The starting design was a nanobody set against the edge of a strand in an acyl-CoA thioesterase from Cytophagales.

Target sequence: MKEFSLDIDINSEDIDELGHVNNIVYLKWVQETARAHWENVAPSEMQDQNIWVVLRHEIDYKKEILINDNIQTKTKVLNMKGPLSKRQVEIYSNNILAAKAVTTWCLLNKDTRKPRNISKEYEMLFL

Starting nanobody: QVQLVESGGGLVQPGRSLRLSCAASGYSIRRQTMAWYRQAPGKQRELVASIRANGNAEYADSVKGRFTISRDNGKNTVYLQMNSLKPEDTAVYYCNVLSNDYWGQGTQVTVSS

Folding the sequences together gives this model.
């Protein structure tokens, strides 16, 4: 399975009154990481013809994150079945696992907006 | 298609300097941790230096104070300045994006009298 990571900047808007990164922001990073992986790996033709939408997030929060922490996300596709892709994203704060998410994405044709089966060509880019 | 192309290697005398370059194409390095590895004959590939997107760098103990990793996101390029070269630095040097297992073909550095 091919792994992708992303260095994440924390903005002041991401911090709640308790001094911790808001849990909603973790999901922002999960989606940002998945999109960055797609954008860096997929040929432009595939990006022009297809979009991904989220059907479900499952996330375990393990560690609070503070404004000055160094954040890196790591992601890999776990499996693909029909139009569906299950993707893991791990959020590391100062090299310690802070959250682990599994997101179900659905591939759509960009023009028709109908689900499209993931081809072997797409699988080879991510699995 | 993602490509990493290393350059700047060569044969140099001990104590001299070289500057390695790694040009990336088909891939933006702006938000990625980039690294240099090296592999000497008969040895395992070892991490030499890494640089985060924010510019924070880490070095192997064997090269601290002699090597400097840097990046130019505008040129989509990572550099390794290698000063005070020793025969022990002889290896093939590889550029790598730590996030996705992309490797260049490597550039040979030979330090010999």
């Amino acid at each position: 399975m091919k792994e992708f990571s992303l260095d994440i900047d924390i903005n002041s808007e991401d911090i709640d009154e308790l001094g911790h990164v808001n849990n909603i922001v973790y999901l922002k990073w999960v989606q940002e990481t998945a999109r960055a992986h797609w954008e860096n790996v997929a040929p432009s033709e595939m990006q022009d013809q297809n979009i991904w939408v989220v059907l479900r997030h499952e996330i375990d929060y393990k560690k609070e994150i503070l404004i000055n922490d160094n954040i890196q996300t790591k992601t890999k596709v776990l499996n693909m079945k029909g139009p569906l892709s299950k993707r893991q994203v791990e959020i590391y704060s100062n090299n310690i696992l802070a959250a682990k998410a599994v997101t179900t994405w659905c591939l759509l044709n960009k023009d028709t907006r109908k689900p499209r089966n993931i081809s072997k060509e797409y699988e080879m880019l991510f699995l | 298609q993602v490509q990493l192309v290393e350059s700047g290697g060569g044969l140099v005398q001990p104590g001299r300097s070289l500057r390695l370059s790694c040009a990336a194409s088909g891939y933006s390095i702006r938000r990625q941790t980039m690294a240099w590895y090296r592999q000497a004959p008969g040895k395992q590939r070892e991490l030499v230096a890494s640089i985060r997107a924010n510019g924070n760098a880490e070095y192997a103990d064997s090269v601290k104070g002699r090597f400097t990793i840097s990046r130019d996101n505008g040129k989509n390029t990572v550099y390794l300045q290698m000063n005070s070269l020793k025969p022990e630095d002889t290896a093939v040097y590889y550029c790598n994006v730590l996030s996705n297992d992309y490797w260049g073909q490597g550039t040979q550095v030979t330090v010999s009298s």

Residues are numbered sequentially along each chain, not by an antibody scheme. Nothing was tested at the bench; all structures and effects on binding were predicted by a model.

CDR1 supplied most of the interface. Binder R31 paired its backbone with that of target D7, lay against L6 and formed a salt bridge with E32. Binder Y27, Q32 and N100 gathered around target F4, with Y27 also reaching target N40. Binder T33 and A53 both hydrogen-bonded to target D7.

## Variant 1: Q32R

Binder Q32, which rested on target F4, became arginine. The variant came out behind the starting design in the prediction. It had no reliable pose, but a long, charged side chain may be a poor neighbor for that phenyl ring.

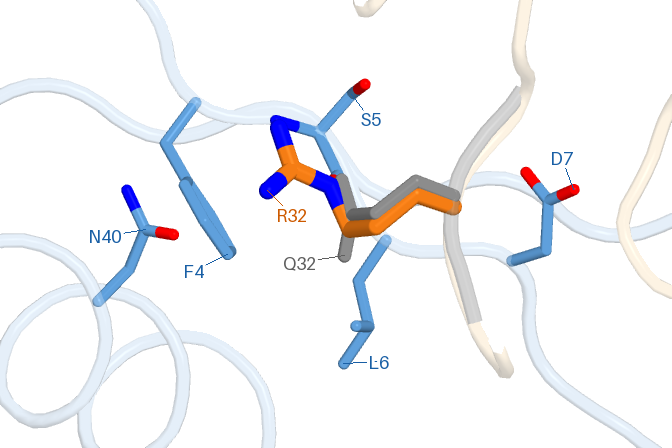
Q32R beside target F4 and N40, with the old side chain gray, the new one orange and target residues blue. Here and below, any dashes link polar atoms that lie close in one sampled model; the text follows the consensus of the predictions, so the two can differ.

## Variant 2: R52Q and L98Y

R52Q replaced a CDR2 arginine grazing target D7, Q72 and N95, and L98Y replaced a CDR3 leucine grazing target S5. Together they gave a large predicted loss. The binder could not be placed with confidence, and neither substitution could be blamed alone.

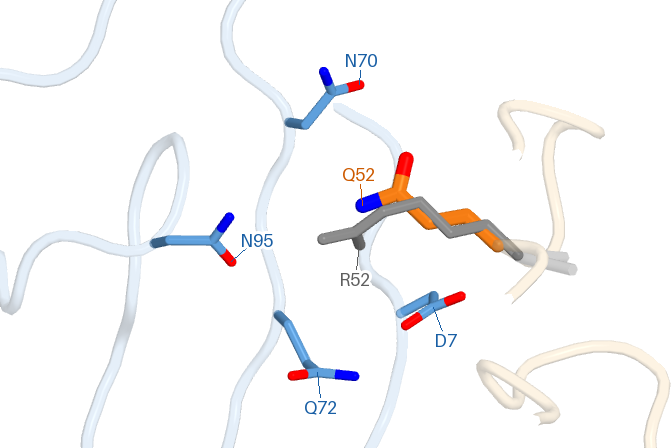
R52Q with target D7, N70, Q72 and N95.

## Variant 3: L98E

Binder L98, in faint contact with target S5, became glutamate. The prediction was essentially unchanged, and the starting design was kept. Glutamate also only brushed S5, suggesting a peripheral position.

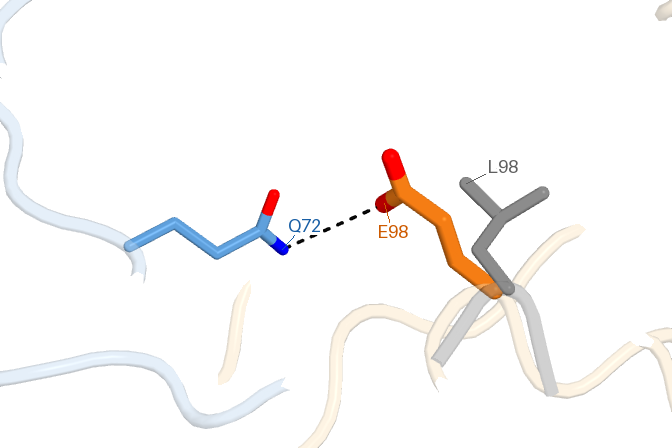
L98E with target Q72.

## Variant 4: A53G

In CDR2, A53G removed the methyl group from a residue that packed against target D7 and bound it through a backbone hydrogen bond. This was computed to be favorable and became the best design so far. Glycine kept the bond, while binder R52 settled against D7 and binder R31 gained a hydrogen bond to the D7 backbone. Losing the methyl probably let these neighbors approach more closely.

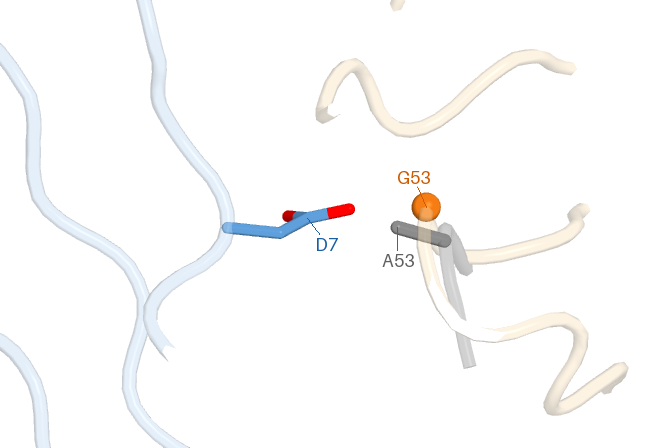
A53G beside target D7.

## Variant 5: R52Y

With G53 carried forward, binder R52 lay against target D7 and hydrogen-bonded to the backbone of target I71. Replacing it with tyrosine put the variant far behind in the prediction. No dependable pose emerged. A rigid, neutral ring probably could not stand in for a flexible cation beside aspartate.

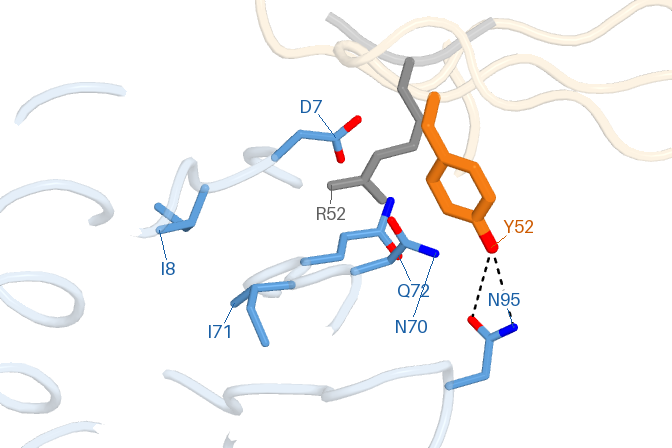
R52Y with target D7, N70, I71 and Q72.

## Variant 6: N54K

Lysine replaced CDR2 residue N54, which only skimmed target D9. The result was a predicted loss. The lysine packed against D9 and formed a salt bridge with it, and binder R52 gained one with target D7, but binder T33 lost its backbone hydrogen bond to D7. The new charge pairs may not have repaid that loss and the cost of shedding water.

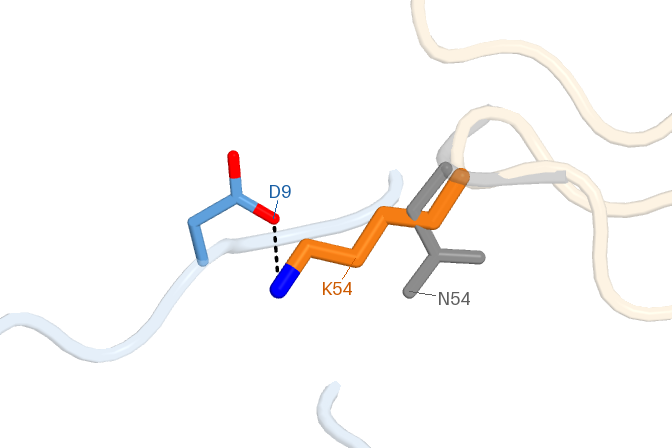
N54K beside target D9.

## Variant 7: R31L and N54K

N54K, near target D9, was combined with R31L, which replaced the arginine engaging target L6, D7 and E32. The pair was computed to be strongly unfavorable, and its pose was uncertain. Since N54K alone cost less, removing the arginine and its salt bridge probably added to the damage.

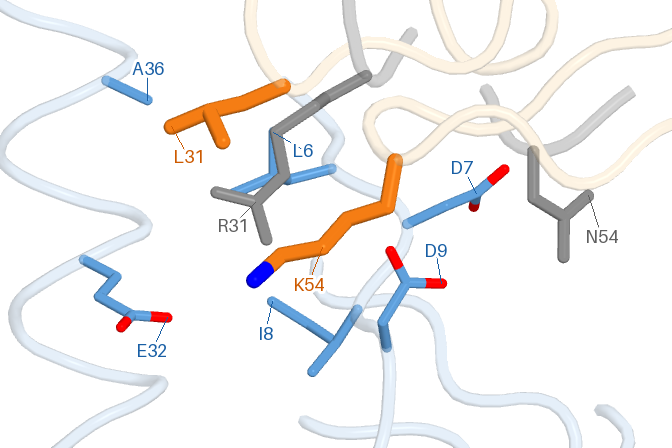
R31L and N54K with target L6, D7, D9 and E32.

## Variant 8: G53A and L98P

G53A restored the methyl beside target D7, and L98P put proline where leucine had brushed target S5. This variant came out behind in the prediction. Proline made no lasting contact, although binder S99 now leaned on S5. Alanine packed against D7 again, while binder R52 lost its packing there and its bond to target I71, and binder R31 lost a bond to the D7 backbone. That fitted crowding by the methyl, though proline may have contributed.

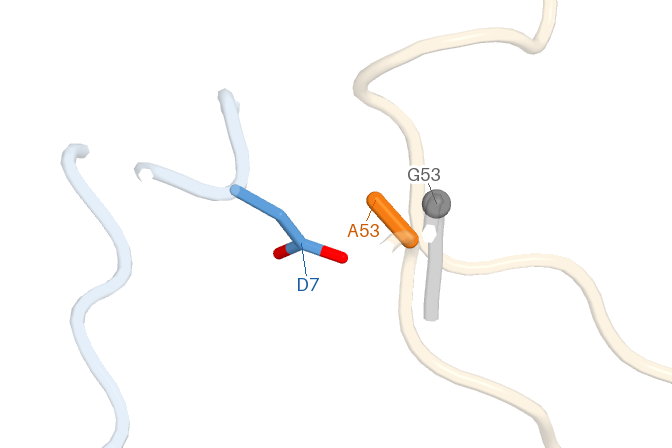
G53A beside target D7.

## Variant 9: Y27F

Y27F took the hydroxyl off the CDR1 ring that lay against target F4 and N40. A large predicted loss followed, with no trustworthy pose. The hydroxyl apparently mattered, perhaps as a polar partner, but the packing contacts alone did not explain why.

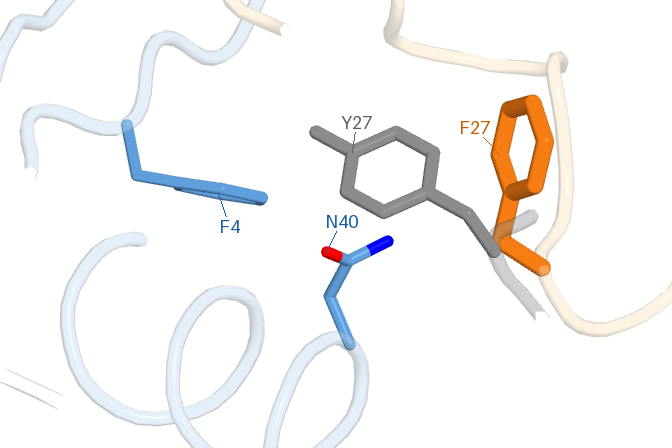
Y27F with target F4 and N40.

## Variant 10: N56Y and S99R

Binder N56, lightly touching target N70, became tyrosine, and binder S99, hydrogen-bonded to target S5, became arginine. The combination was computed to be unfavorable. Tyrosine found no stable partner. Arginine packed against S5 and bonded to target Q72, but sat near the positive charge of target K74. Repulsion was a possible cause, though the two substitutions were not separated here.

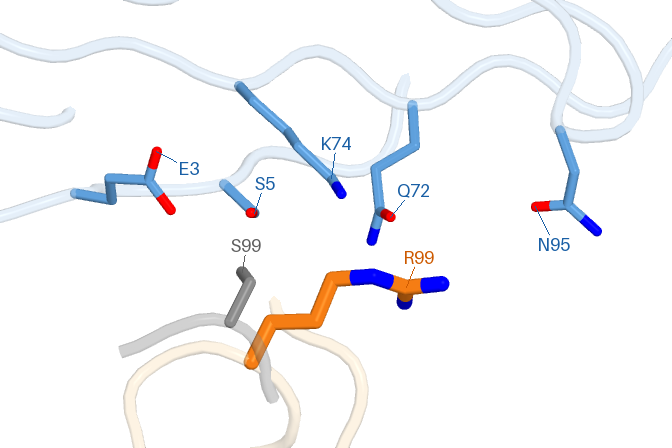
S99R with target S5, Q72 and K74.

## Variant 11: L98F

Phenylalanine replaced binder L98 at its glancing contact with target S5. The variant came out about level in the prediction and was not kept. The ring only skimmed target S5 and Q72, apparently finding little surface to cover.

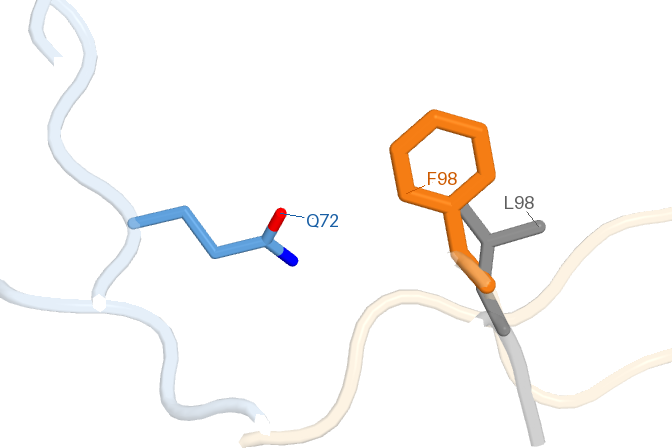
L98F with target Q72.

## Variant 12: R31I

Binder R31, which touched target L6, bonded to the D7 backbone and paired with E32, became isoleucine. The predicted loss was large, and no pose could be assigned confidently. Like leucine, isoleucine cannot form the salt bridge or side-chain hydrogen bonds, which probably explained the result.

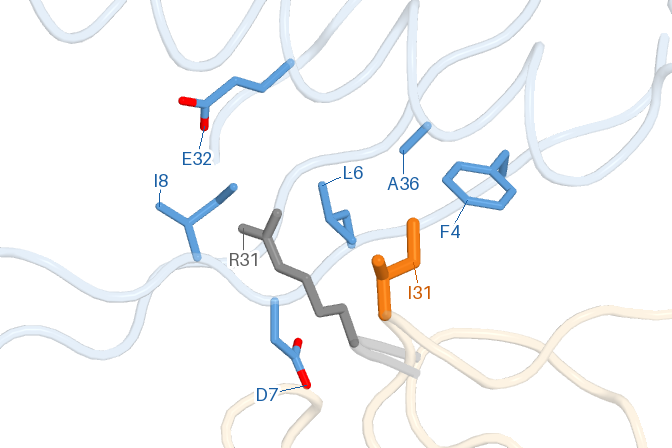
R31I with target L6, D7 and E32.

## Variant 13: N56V

Valine replaced binder N56, which just reached target N70. This made no appreciable difference to the prediction and was not carried forward. Valine had no persistent contact, suggesting that the original one contributed little.

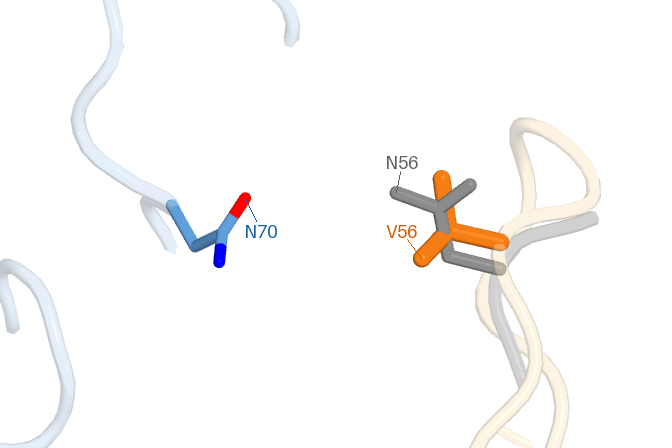
N56V with target N70.

## Variant 14: Q32L and N100V

Binder Q32, resting on target F4 and hydrogen-bonded to the S5 backbone, became leucine. Binder N100, by now only grazing target E3, became valine. The pair came out far ahead in the prediction and joined G53 in the best design so far.

The pose shifted. Leucine packed against target F4 and N40, while valine merely brushed N40 and V41. Binder framework residue Q1 gained hydrogen bonds to the backbones of target E39 and V41 and packed against A42. In exchange, binder Y27 left F4, and binder S28 and R31 each lost a hydrogen bond, to target N40 and D7 respectively. A nonpolar partner for F4 plausibly favored the new seating, but this variant alone could not divide the credit.

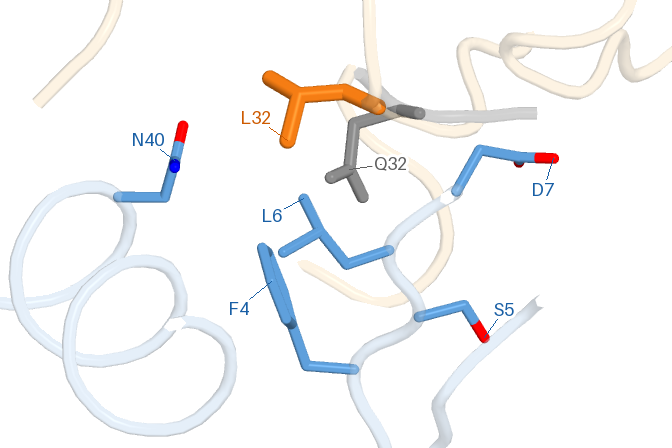
Q32L with target F4, S5 and N40.

## Variant 15: G53A

In the new pose, alanine replaced binder G53, whose backbone still bonded to target D7. This was computed to be unfavorable. Alanine touched D7 without making that bond, binder R52 lost its packing on D7, and binder N54 lost a bond to target N70. Despite new contacts from binder T33, V97 and V100, the methyl again seemed to obstruct CDR2.

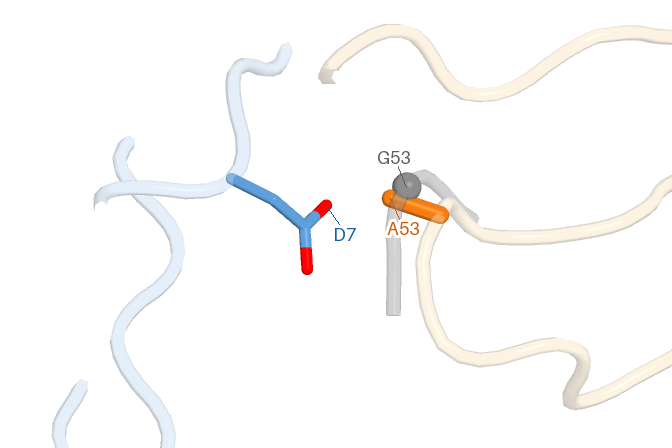
G53A with target D7.

## Variant 16: R52Y

Binder R52 now lay against target D7 and Q72, with a salt bridge to D7 and a hydrogen bond to N70. Substituting tyrosine brought a large predicted loss. The ring scarcely reached Q72, and binder N54 lost its bond to N70. Gains elsewhere, including a salt bridge from binder D101 to target K2, apparently could not replace the arginine's network.

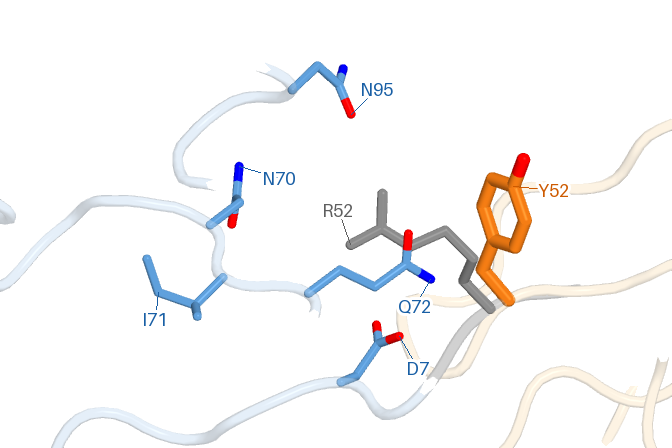
R52Y with target D7, N70 and Q72.

## Variant 17: L32Q and G53A

Binder L32, against target F4 and N40, and binder G53, bonded to target D7, reverted to glutamine and alanine while V100 stayed. The variant fell far behind in the prediction. The pose shifted, glutamine regained its bond to the target S5 backbone, and binder Q1 lost its hold on target E39, V41 and A42. Because G53A alone cost less, L32 appeared to support the newer pose, which V100 did not preserve by itself.

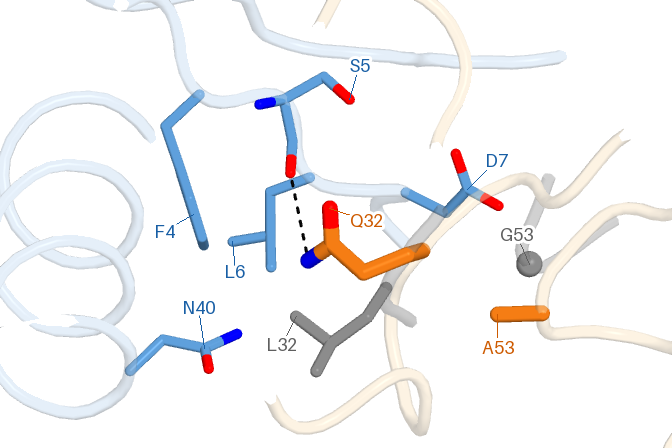
L32Q and G53A with target F4, S5, D7 and N40.

## Variant 18: S99R

Binder S99, now in slight contact with target E3, became arginine. The outcome was a predicted loss. Arginine packed against E3 and formed a salt bridge with it, and binder N54 and V97 also gained contacts, so the contacts did not explain the result.

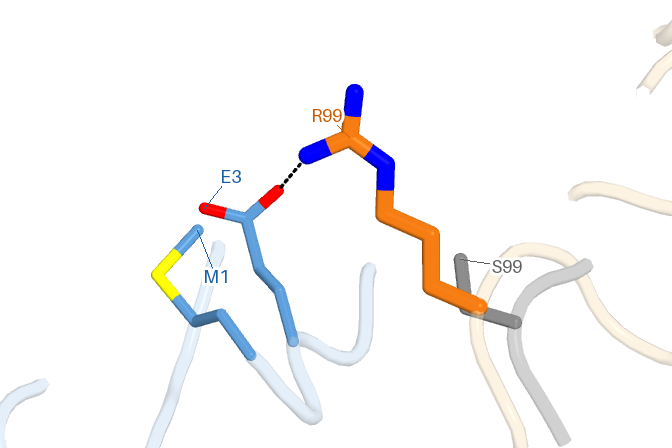
S99R with target M1 and E3.

## What the predictions favored

The best design overall was variant 14, which carried Q32L, A53G and N100V. It came out far ahead of the start in the prediction, with a confidently modelled interface.

Final nanobody: QVQLVESGGGLVQPGRSLRLSCAASGYSIRRLTMAWYRQAPGKQRELVASIRGNGNAEYADSVKGRFTISRDNGKNTVYLQMNSLKPEDTAVYYCNVLSVDYWGQGTQVTVSS

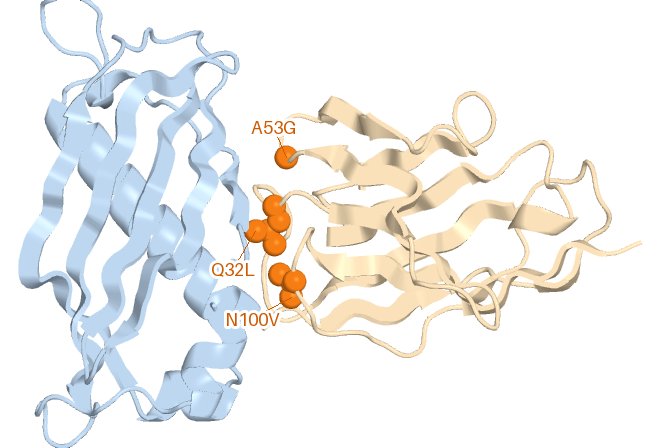
The final complex, with the target pale blue, the binder pale orange and the side chains that differ from the start as orange spheres.

The predictions favored a binder that gripped the target's acidic residues around D7 and covered its F4. On the acidic side, this meant arginine at binder position 31, for target D7 and E32, and at 52, for target D7, N70 and Q72. Glycine at binder 53 seemed to leave these residues room, and binder R30 and N54 added links to target D9 and N70.

Beside target F4, the predictions favored leucine at binder 32, tested only alongside valine at 100. They also favored tyrosine at binder 27, which in the final pose hydrogen-bonded to target E39, while binder Q1 held the stretch from target E39 to P43.

They disfavored uncharged replacements at binder 31 or 52, alanine at 53, phenylalanine at 27, and added positive charge at 32, 54 or 99, even where a new salt bridge formed. The substitutions tried at the peripheral binder positions 56 and 98 offered no predicted gain.